# Antibody Fv design against a CXXX repeat peptide modification system protein

The target is a CXXX repeat peptide modification system protein from Bacillota.

Target sequence (residues unprefixed): MSNEKVGIVSEQEKDEILNLYERKTALQELFSSLPCLNNDIAEIELIYEKIVADLGKTTVKLEHWWSEKARKYTWKSSANGSWKIDFNTNEIFLIKVE

Starting Fv (heavy chain H: and light chain L:, each numbered sequentially): VH: EVQLVESGGGLVQPKGSLKLSCAASGFTFSDSLMNWVRQAPGKGLEWVARISSKSNNYVTYYADSVKDRFTISRDDSQSMLYLQMNNLKTEDTAMYYCVRGSMLYWGQGTSVTVSS VL: DIQMTQSPASLSASVGETVTITCRASGNIDDEVAWFQQKQGKSPQLLVYNADILIDGVPSRFSGSGSGTQYSLKINSLQPEDFGSYYCQHYYRQLWTFGGGTKLEIK

Predicted complex (target, then binder):
């Protein structure tokens, strides 16, 4: 695997995507912590539906952020690579699998 | 089952220092966003600090009231969360809680009293 | 910073009554609101997530509602175990801010 710096984002842009990752983590944590109840399937389904909908919206916002910033900054790309951010430095890295 | 156990509280004089600990179990600690929340006697809840997960590079944030005096840290190999408190003031007197990012799980708290 | 103004600060009610506690945010928080119950000497317990998601195991007489800047926790048919303190909280952009609390006492 190789690791090349290809860009940097603003502090505000970093906070936007970090907040989305942290929201996703909290929702996944909440989802995995709910017990399965046999007595009221409709109530259980409603709770899960709301959490799954929020996870879906959060995932779409994450994908949109990556797409929008890649277009804005024209980061170097690779067919066998993906971008990763360092949240302490705001740097964008291209990670390639060899 | 998830457990969070705080320790390290006590009586300390103003301008003193104290380090709080939170032992975590029952979940993959390195995947979790962790927080400290405090509650002064007879008062409401106040967020103090947070530290992001390993995958989010351990980014830290602090309430303005504690910035530059408190340091949040973690040791994922031991599943421990820490709060180093320096230059303590009487208004830092509170019960301190360790809290996961989902807000479902709170520790029982550790009491800090800052008094002459 | 987005503030949470919780009201009332204290409330007296009888068993069987219905009560409503409100929180107003000073700015848009995208429904990222939680509600907590705290019994004396105990840690807070999460009741509601994301404004209206009732946590599993919380009695159905509790409900959360609201949008924009105005949010409410409603407790129908109060039971003896419901007395204690209640807090709203926003976690918008992972910045946690609590309301001032409501002490719910038996009349």
């Amino acid at each position: 695997m190789s690791n090349e710096k290809v860009g940097i984002v603003s502090e505000q842009e970093k906070d936007e995507i970090l907040n989305l990752y942290e929201r996703k983590t909290a929702l996944q944590e909440l989802f995995s912590s709910l017990p399965c109840l046999n007595n009221d399937i409709a109530e259980i389904e409603l709770i899960y539906e709301k959490i799954v909908a929020d996870l879906g919206k959060t995932t779409v916002k994450l994908e949109h952020w990556w797409s929008e910033k890649a277009r804005k900054y024209t980061w170097k790309s690779s067919a066998n690579g993906s971008w990763k951010i360092d949240f302490n430095t705001n740097e964008i890295f291209l990670i390639k699998v060899e | 089952e998830v457990q969070l156990v705080e320790s390290g509280g006590g009586l300390v004089q103003p301008k003193g220092s104290l380090k709080l600990s939170c032992a975590a179990s029952g979940f993959t600690f390195s995947d979790s966003l962790m927080n400290w929340v405090r509650q002064a006697p007879g008062k409401g809840l106040e967020w103090v600090a947070r530290i992001s997960s390993k995958s989010n590079n351990y980014v830290t944030y602090y309430a303005d009231s504690v910035k530059d005096r408190f340091t949040i840290s973690r040791d994922d190999s031991q599943s421990m969360l820490y709060l180093q408190m320096n230059n303590l003031k009487t208004e830092d007197t509170a019960m301190y809680y360790c809290v996961r990012g989902s807000m479902l799980y709170w520790g029982q708290g550790t009491s800090v009293t800052v008094s002459s | 910073d987005i503030q949470m103004t919780q009201s009332p600060a204290s409330l007296s009610a009888s068993v069987g009554e219905t009560v409503t506690i409100t929180c107003r945010a000073s700015g848009n928080i995208d429904d990222e609101v939680a509600w907590f119950q705290q019994k004396q000497g105990k840690s807070p317990q999460l009741l509601v997530y994301n404004a209206d998601i009732l946590i599993d195991g919380v009695p159905s007489r509790f409900s959360g509602s609201g949008s924009g800047t105005q949010y409410s926790l409603k407790i129908n048919s109060l039971q003896p175990e419901d007395f204690g303190s209640y807090y709203c909280q926003h976690y918008y952009r992972q910045l946690w801010t609590f309301g001032g609390g409501t002490k719910l006492e038996i009349k």

All structures and outcomes described here are computed predictions, plausible but unverified by measurement.

## CDR-H2, CDR-L3 and nearby positions

The first candidate's edits, L:Y49W and L:Q94Y, are predicted to render the binder neither more nor less potent at binding the target. In the framework, L:Trp49 rests on Leu27 and Leu30 just as tyrosine does. In CDR-L3, L:Tyr94 adds Asn19 to its contact with Glu22, without evident benefit. The starting design remains the baseline.

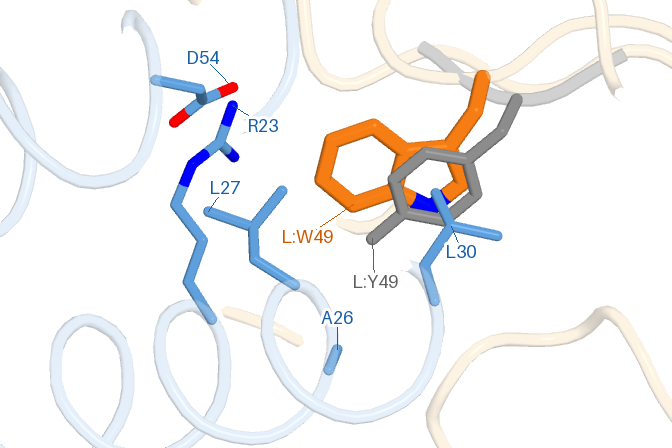
L:Y49W beside Leu27 and Leu30, with the old side chain gray, the new one orange and target residues blue. Each close-up shows one of several predicted models, with close polar atoms joined by dashes; a bond that most other predictions lack is treated as absent in the text.

The next candidate pairs H:N56L with L:Q94R; the computed verdict is beneficial. In CDR-H2, H:Leu56 keeps Leu18 and Phe87 and adds Tyr21, a nonpolar patch that plausibly suits leucine. L:Arg94 reaches beyond Glu22 to touch Leu18, hydrogen-bond to Asn19 and form a salt bridge with Asp15 on this acidic helix. Either edit may be responsible, and both enter the baseline.

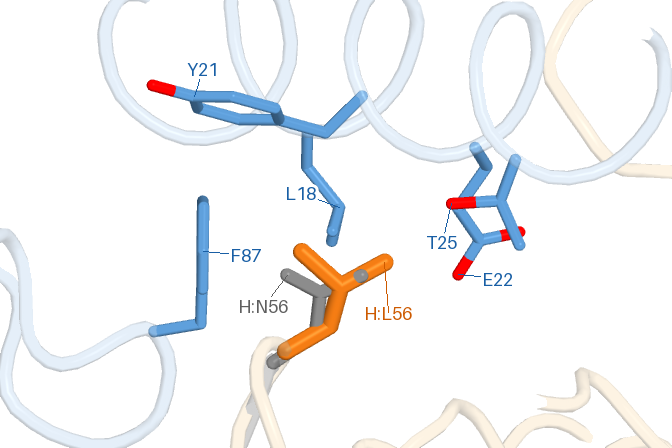
H:N56L beside Leu18, Tyr21 and Phe87.

For the candidate with H:N57T, H:L104P and L:R94P, predicted binding deteriorates. H:Thr57 bonds to Asn88 but loses asparagine's hold on Phe87, while H:Pro104 in CDR-H3 gives up Leu30. L:Pro94 merely touches Asp15, without the salt bridge. Proline also restricts the backbone, so several causes are possible.

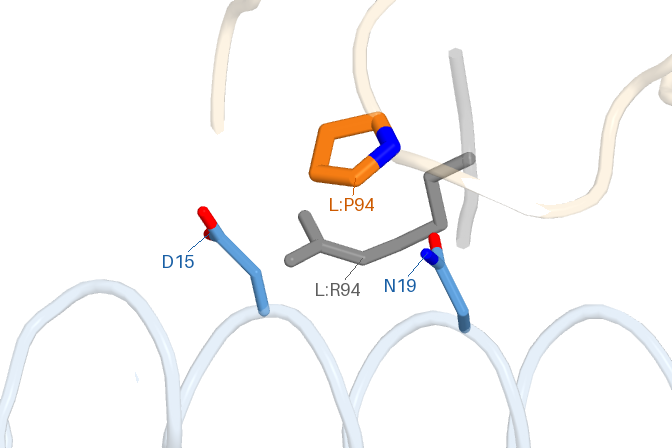
L:R94P near Asp15 and Asn19, with the old binder laid onto the new pose.

Summary for H:L56N with L:V33L: a predicted setback. Returning to H:Asn56 loses Tyr21, and neither side chain at L:33 in CDR-L1 has lasting contact with the target. Reduced nonpolar packing is a reasonable explanation, though an indirect effect of L:Leu33 is also possible.

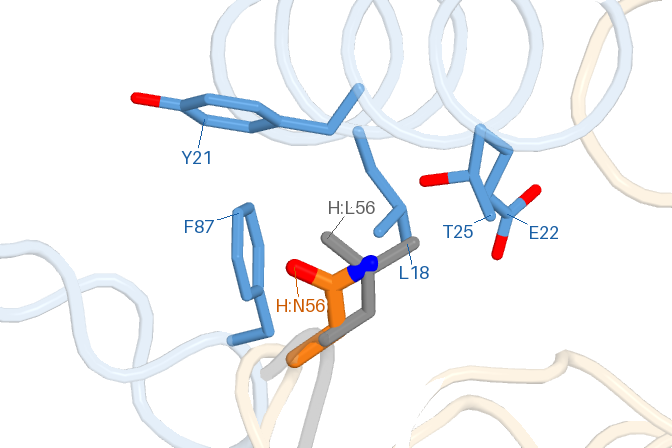
H:L56N beside Leu18, Tyr21 and Phe87.

Together, H:N57D and L:E32Q leave the binder's modelled potency about where it was. H:Asp57 preserves asparagine's hydrogen bonds to the Phe87 backbone and Asn88, but brings a negative charge near Asp86. In CDR-L1, L:Gln32 replaces a salt bridge to Arg23 with simple packing. The baseline does not change.

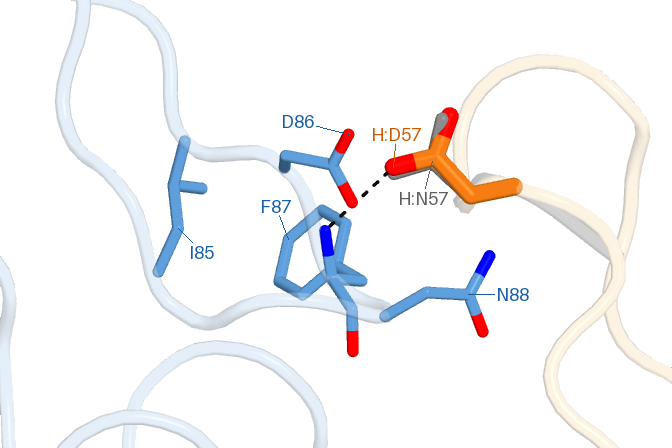
H:N57D beside Asp86, Phe87 and Asn88.

## CDR-H1, CDR-L2 and CDR-L3

H:L33F, L:D52H and L:R93L come next; the computed verdict is inconsequential. In CDR-H1, H:Phe33 adds Ala26 to leucine's contacts with Glu22 and Thr25. L:Leu93 engages Glu16 and Asn19, where arginine only grazes Asn19, but L:His52 loses the backbone hydrogen bond to Lys50. Gains and losses may cancel.

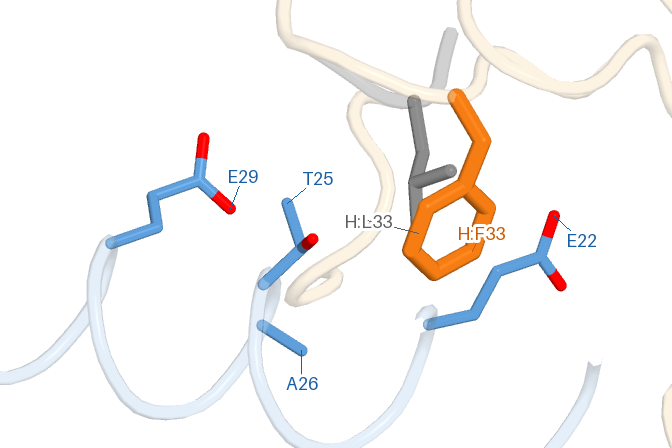
H:L33F beside Glu22, Thr25 and Ala26.

With H:S55V, L:I53D and L:D56M, binding is expected to deteriorate. H:55 only brushes Phe87 in either form. In CDR-L2, L:Asp53 gains a salt bridge to Lys50 but gives up Ile51, and L:Met56 trades Leu34 for Leu37, Asn39, Ile44 and Ile47. These added contacts do not explain the decline. One possibility is the cost of stripping water from a charge placed where isoleucine sat.

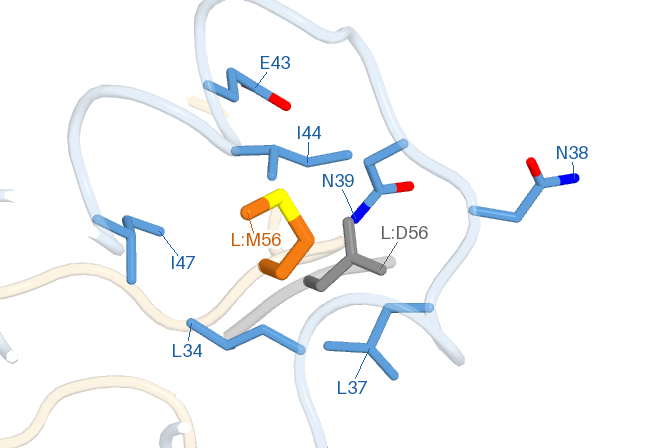
L:D56M near Leu34, Leu37, Asn39, Ile44 and Ile47.

For L:Y49F with L:R94D, the prediction amounts to a setback. L:Phe49 retains Leu27 and Leu30. L:Asp94 loses the Asp15 salt bridge and the contacts with Leu18 and Asn19, and sits close to the similarly charged Glu22. Charge reversal against an acidic surface is the likelier cause.

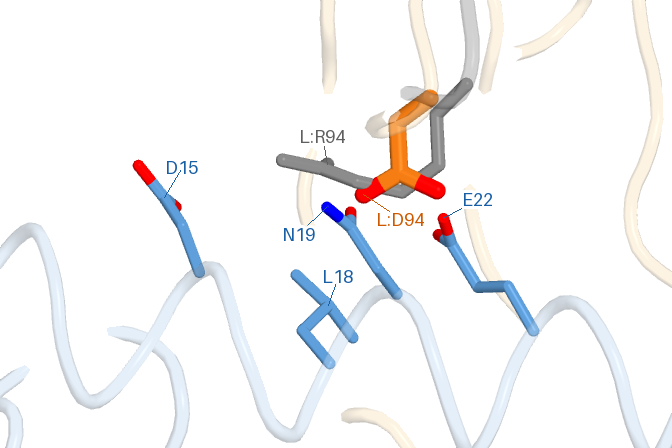
L:R94D near Asp15, Leu18, Asn19 and Glu22.

## CDR-H3 and CDR-H2

H:G101R, H:Y105W and L:R94G are predicted to make the binder neither stronger nor weaker. H:Arg101 settles against Ala26, which glycine hardly reaches, and H:Trp105 loses a marginal contact with Ser33. L:Gly94 gives up the salt bridge, while framework residue H:Tyr61 gains hydrogen bonds to Lys14 and Asp15. Such compensation may be why L:Arg94 is dispensable here.

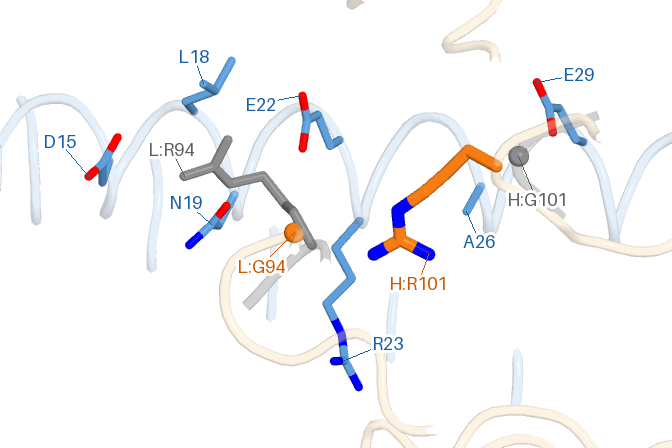
L:R94G and H:G101R along the helix bearing Asp15, Asn19, Glu22 and Ala26.

On H:N57W with H:S102N, the computed verdict is strongly detrimental. H:Trp57 bonds to the backbone of Ile85 instead of Phe87 and lies against Asp86 and Phe87. H:Asn102 still touches Glu29, but loses its backbone hydrogen bond there, along with Ala26 and Leu30. Either position may fit its larger replacement poorly.

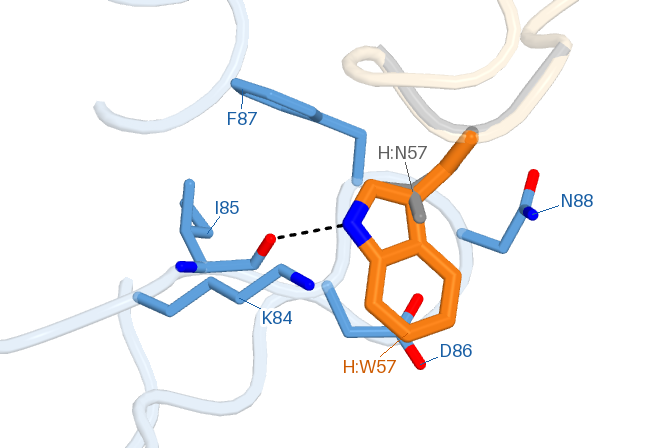
H:N57W beside Ile85, Asp86, Phe87 and Asn88.

For the candidate carrying H:L33Y, H:L56F and H:S102M, modelled binding weakens. H:Phe56 meets the same three residues as leucine, and H:Tyr33 loses Thr25. H:Met102 keeps only Ala26, dropping Glu29 and Leu30, which suggests that a long side chain is ill suited to this position.

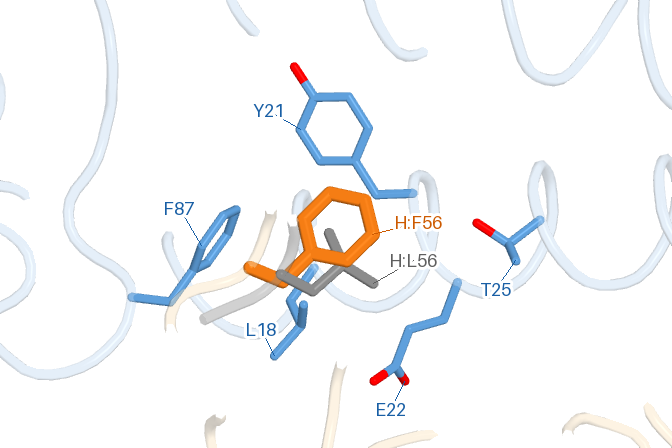
H:L56F beside Leu18, Tyr21 and Phe87.

Summary for H:L56P, H:L104P and L:L54T: a large predicted setback. H:Pro56 loses Leu18 and H:Pro104 loses Leu30, while L:54 stays at the fringe of Ile47. Elsewhere, H:Asn57 loses its bond to the Phe87 backbone and H:Leu33 parts from Glu22 and Thr25. The spread of these losses suggests that the prolines distort their loops.

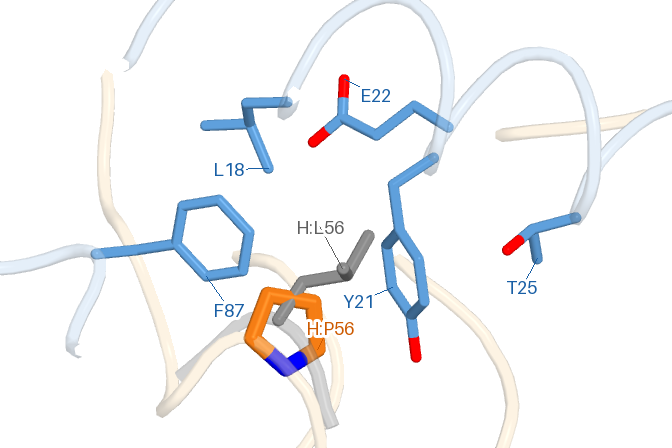
H:L56P near Leu18, Tyr21 and Phe87.

## The loops facing the Asp15–Glu29 stretch and Phe87

H:N57D, L:E32Q and L:L95A render the binder far more potent in the prediction. H:Asp57 keeps the bonds to Phe87 and Asn88, and L:Gln32 trades the Arg23 salt bridge for packing there and a hydrogen bond to Asn19. Elsewhere, H:Ser32 bonds to Glu29, H:Tyr61 meets Leu18 and L:Arg93 meets Asp15.

The first two edits are neutral as a pair on the same baseline, so L:L95A makes the difference, at least in their company. Neither leucine nor alanine at L:95 holds a target contact, so the effect is presumably indirect, perhaps letting CDR-L3 settle differently. All three edits join the baseline.

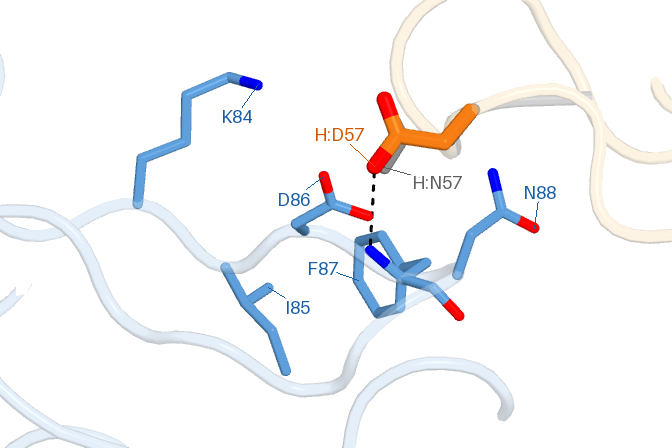
H:N57D with Ile85, Asp86, Phe87 and Asn88.

The following candidate combines H:L56V, H:V59Q and H:G101R; the computed verdict is detrimental. H:Val56 keeps leucine's partners, H:Gln59 adds hydrogen bonds to Lys14 and Asn88, and H:Arg101 forms a salt bridge with Glu22. However, H:Asp57 loses its bond to Asn88, H:Ser102 loses Ala26 and H:Leu104 loses Leu30. The new polar contacts may come at the expense of the existing fit.

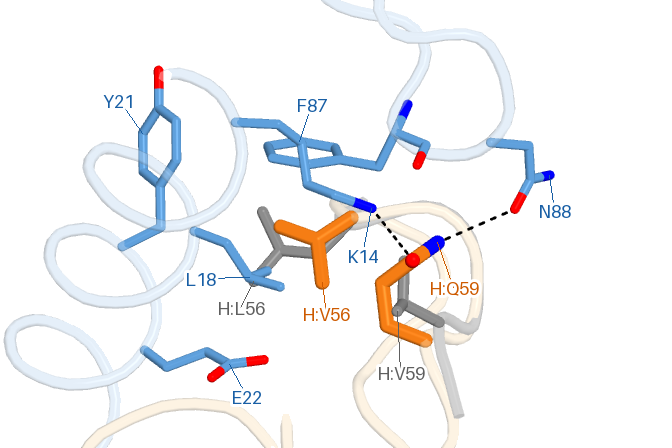
H:L56V and H:V59Q near Lys14, Leu18, Tyr21, Phe87 and Asn88.

With H:S102D, H:Y105T and L:Y49F, predicted binding persists essentially unchanged. H:Asp102 loses serine's hydrogen bonds to Glu29 and puts a like charge beside it, yet stays against Ala26, Glu29 and Leu30. That packing, partly lost with asparagine and methionine, may matter more than the bonds. L:Phe49 keeps all of tyrosine's contacts, and H:Thr105 loses only a faint touch on Ser33.

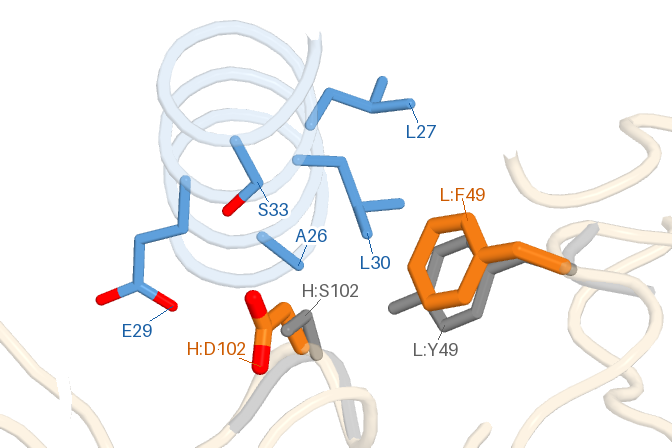
H:S102D and L:Y49F beside Ala26, Leu27, Glu29 and Leu30.

## CDR-L1 and the heavy-chain loops

Taken together, H:G101I, L:D30F and L:Y92L are a predicted setback. H:Ile101 gains packing against Thr25 and Ala26, and the L:Leu92 backbone bonds to Asn19 and Arg23. L:Phe30, however, leaves the target, whereas aspartate forms salt bridges with Arg23 and Lys61. Losing that charge pairing is a plausible cause, though it is not tested alone.

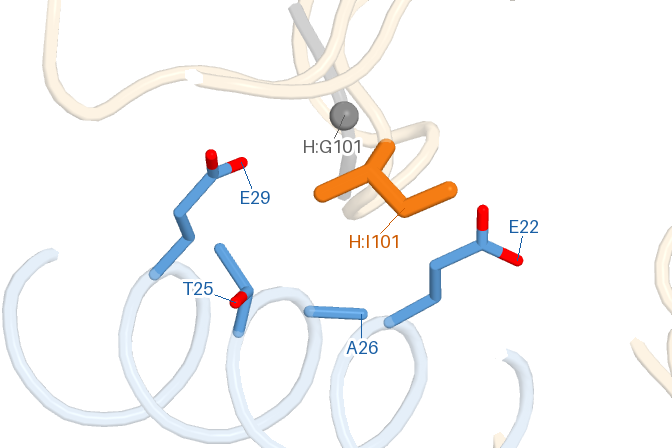
H:G101I near Glu22, Thr25, Ala26 and Glu29.

H:S32F, H:S52T and H:R100N render the binder no more or less potent in the model. H:Phe32 leans on Glu29 in place of a hydrogen bond, and H:Thr52 remains peripheral. H:Asn100 replaces the Glu29 salt bridge with a hydrogen bond, and the H:Gly101 backbone adds another. Glu29 appears to accept several kinds of partner.

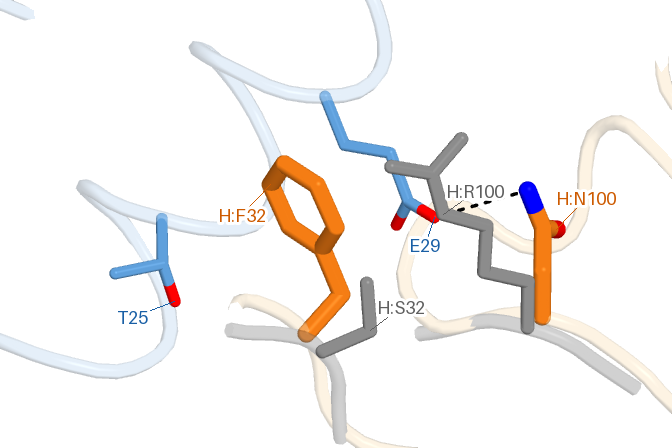
H:R100N and H:S32F beside Thr25 and Glu29.

H:L56N and H:D57N restore two starting residues; the computed verdict is inconsequential. H:Asn56 again loses Tyr21, while H:Asn57 keeps its hydrogen bonds and removes the charge near Asp86. The effects may offset each other, or leucine may simply matter little in this baseline.

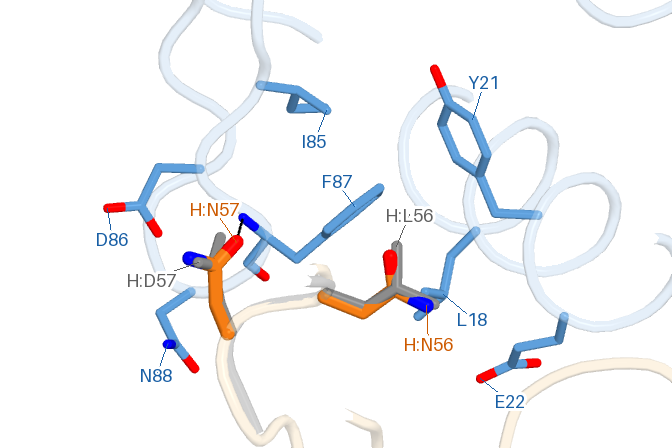
H:D57N and H:L56N near Leu18, Tyr21, Asp86, Phe87 and Asn88.

## The whole interface

The best design overall carries H:N56L, H:N57D, L:E32Q, L:Q94R and L:L95A. It is predicted to bind far better than the start, and its interface is modelled with confidence.

Final sequence: VH: EVQLVESGGGLVQPKGSLKLSCAASGFTFSDSLMNWVRQAPGKGLEWVARISSKSLDYVTYYADSVKDRFTISRDDSQSMLYLQMNNLKTEDTAMYYCVRGSMLYWGQGTSVTVSS VL: DIQMTQSPASLSASVGETVTITCRASGNIDDQVAWFQQKQGKSPQLLVYNADILIDGVPSRFSGSGSGTQYSLKINSLQPEDFGSYYCQHYYRRAWTFGGGTKLEIK

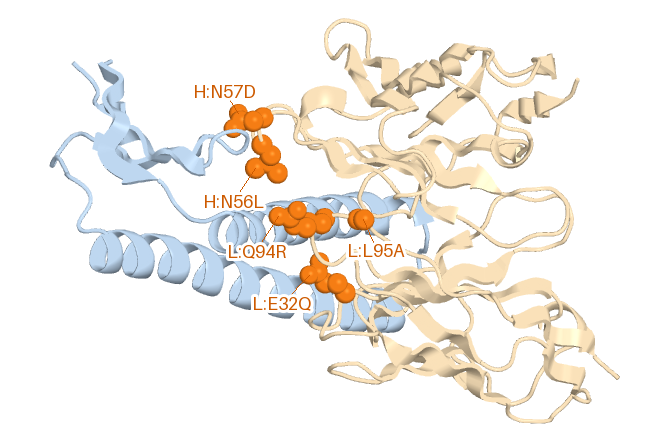
The final complex, with the target pale blue, the binder pale orange and side chains that differ from the start as orange spheres.

The predictions favor covering two nonpolar patches. Around Leu18, Tyr21 and Phe87, H:Leu56 and H:Val59 serve well, although asparagine at H:56 can be tolerated. Beside them, asparagine or aspartate at H:57 bonds to the Phe87 backbone. Around Ala26, Leu27 and Leu30, the favored set is an aromatic ring at L:49, leucine at H:104, and serine or aspartate at H:102.

Among the polar contacts, the favored design pairs H:Arg50 with Glu22, L:Asp30 with Arg23 and Lys61, and H:Arg100 or another hydrogen-bond donor with Glu29. L:Arg94 suits Glu11 and Asp15, though it is not indispensable. Alanine at L:95, alongside H:Asp57 and L:Gln32, brings the largest predicted gain without a steady target contact of its own.

The choices to avoid are inferred from combined edits: proline in these loops, aspartate at L:53 or L:94, phenylalanine at L:30, tryptophan at H:57, and asparagine or methionine at H:102. Across the candidates, extra contacts alone are a poor guide to predicted binding, especially when they displace existing ones.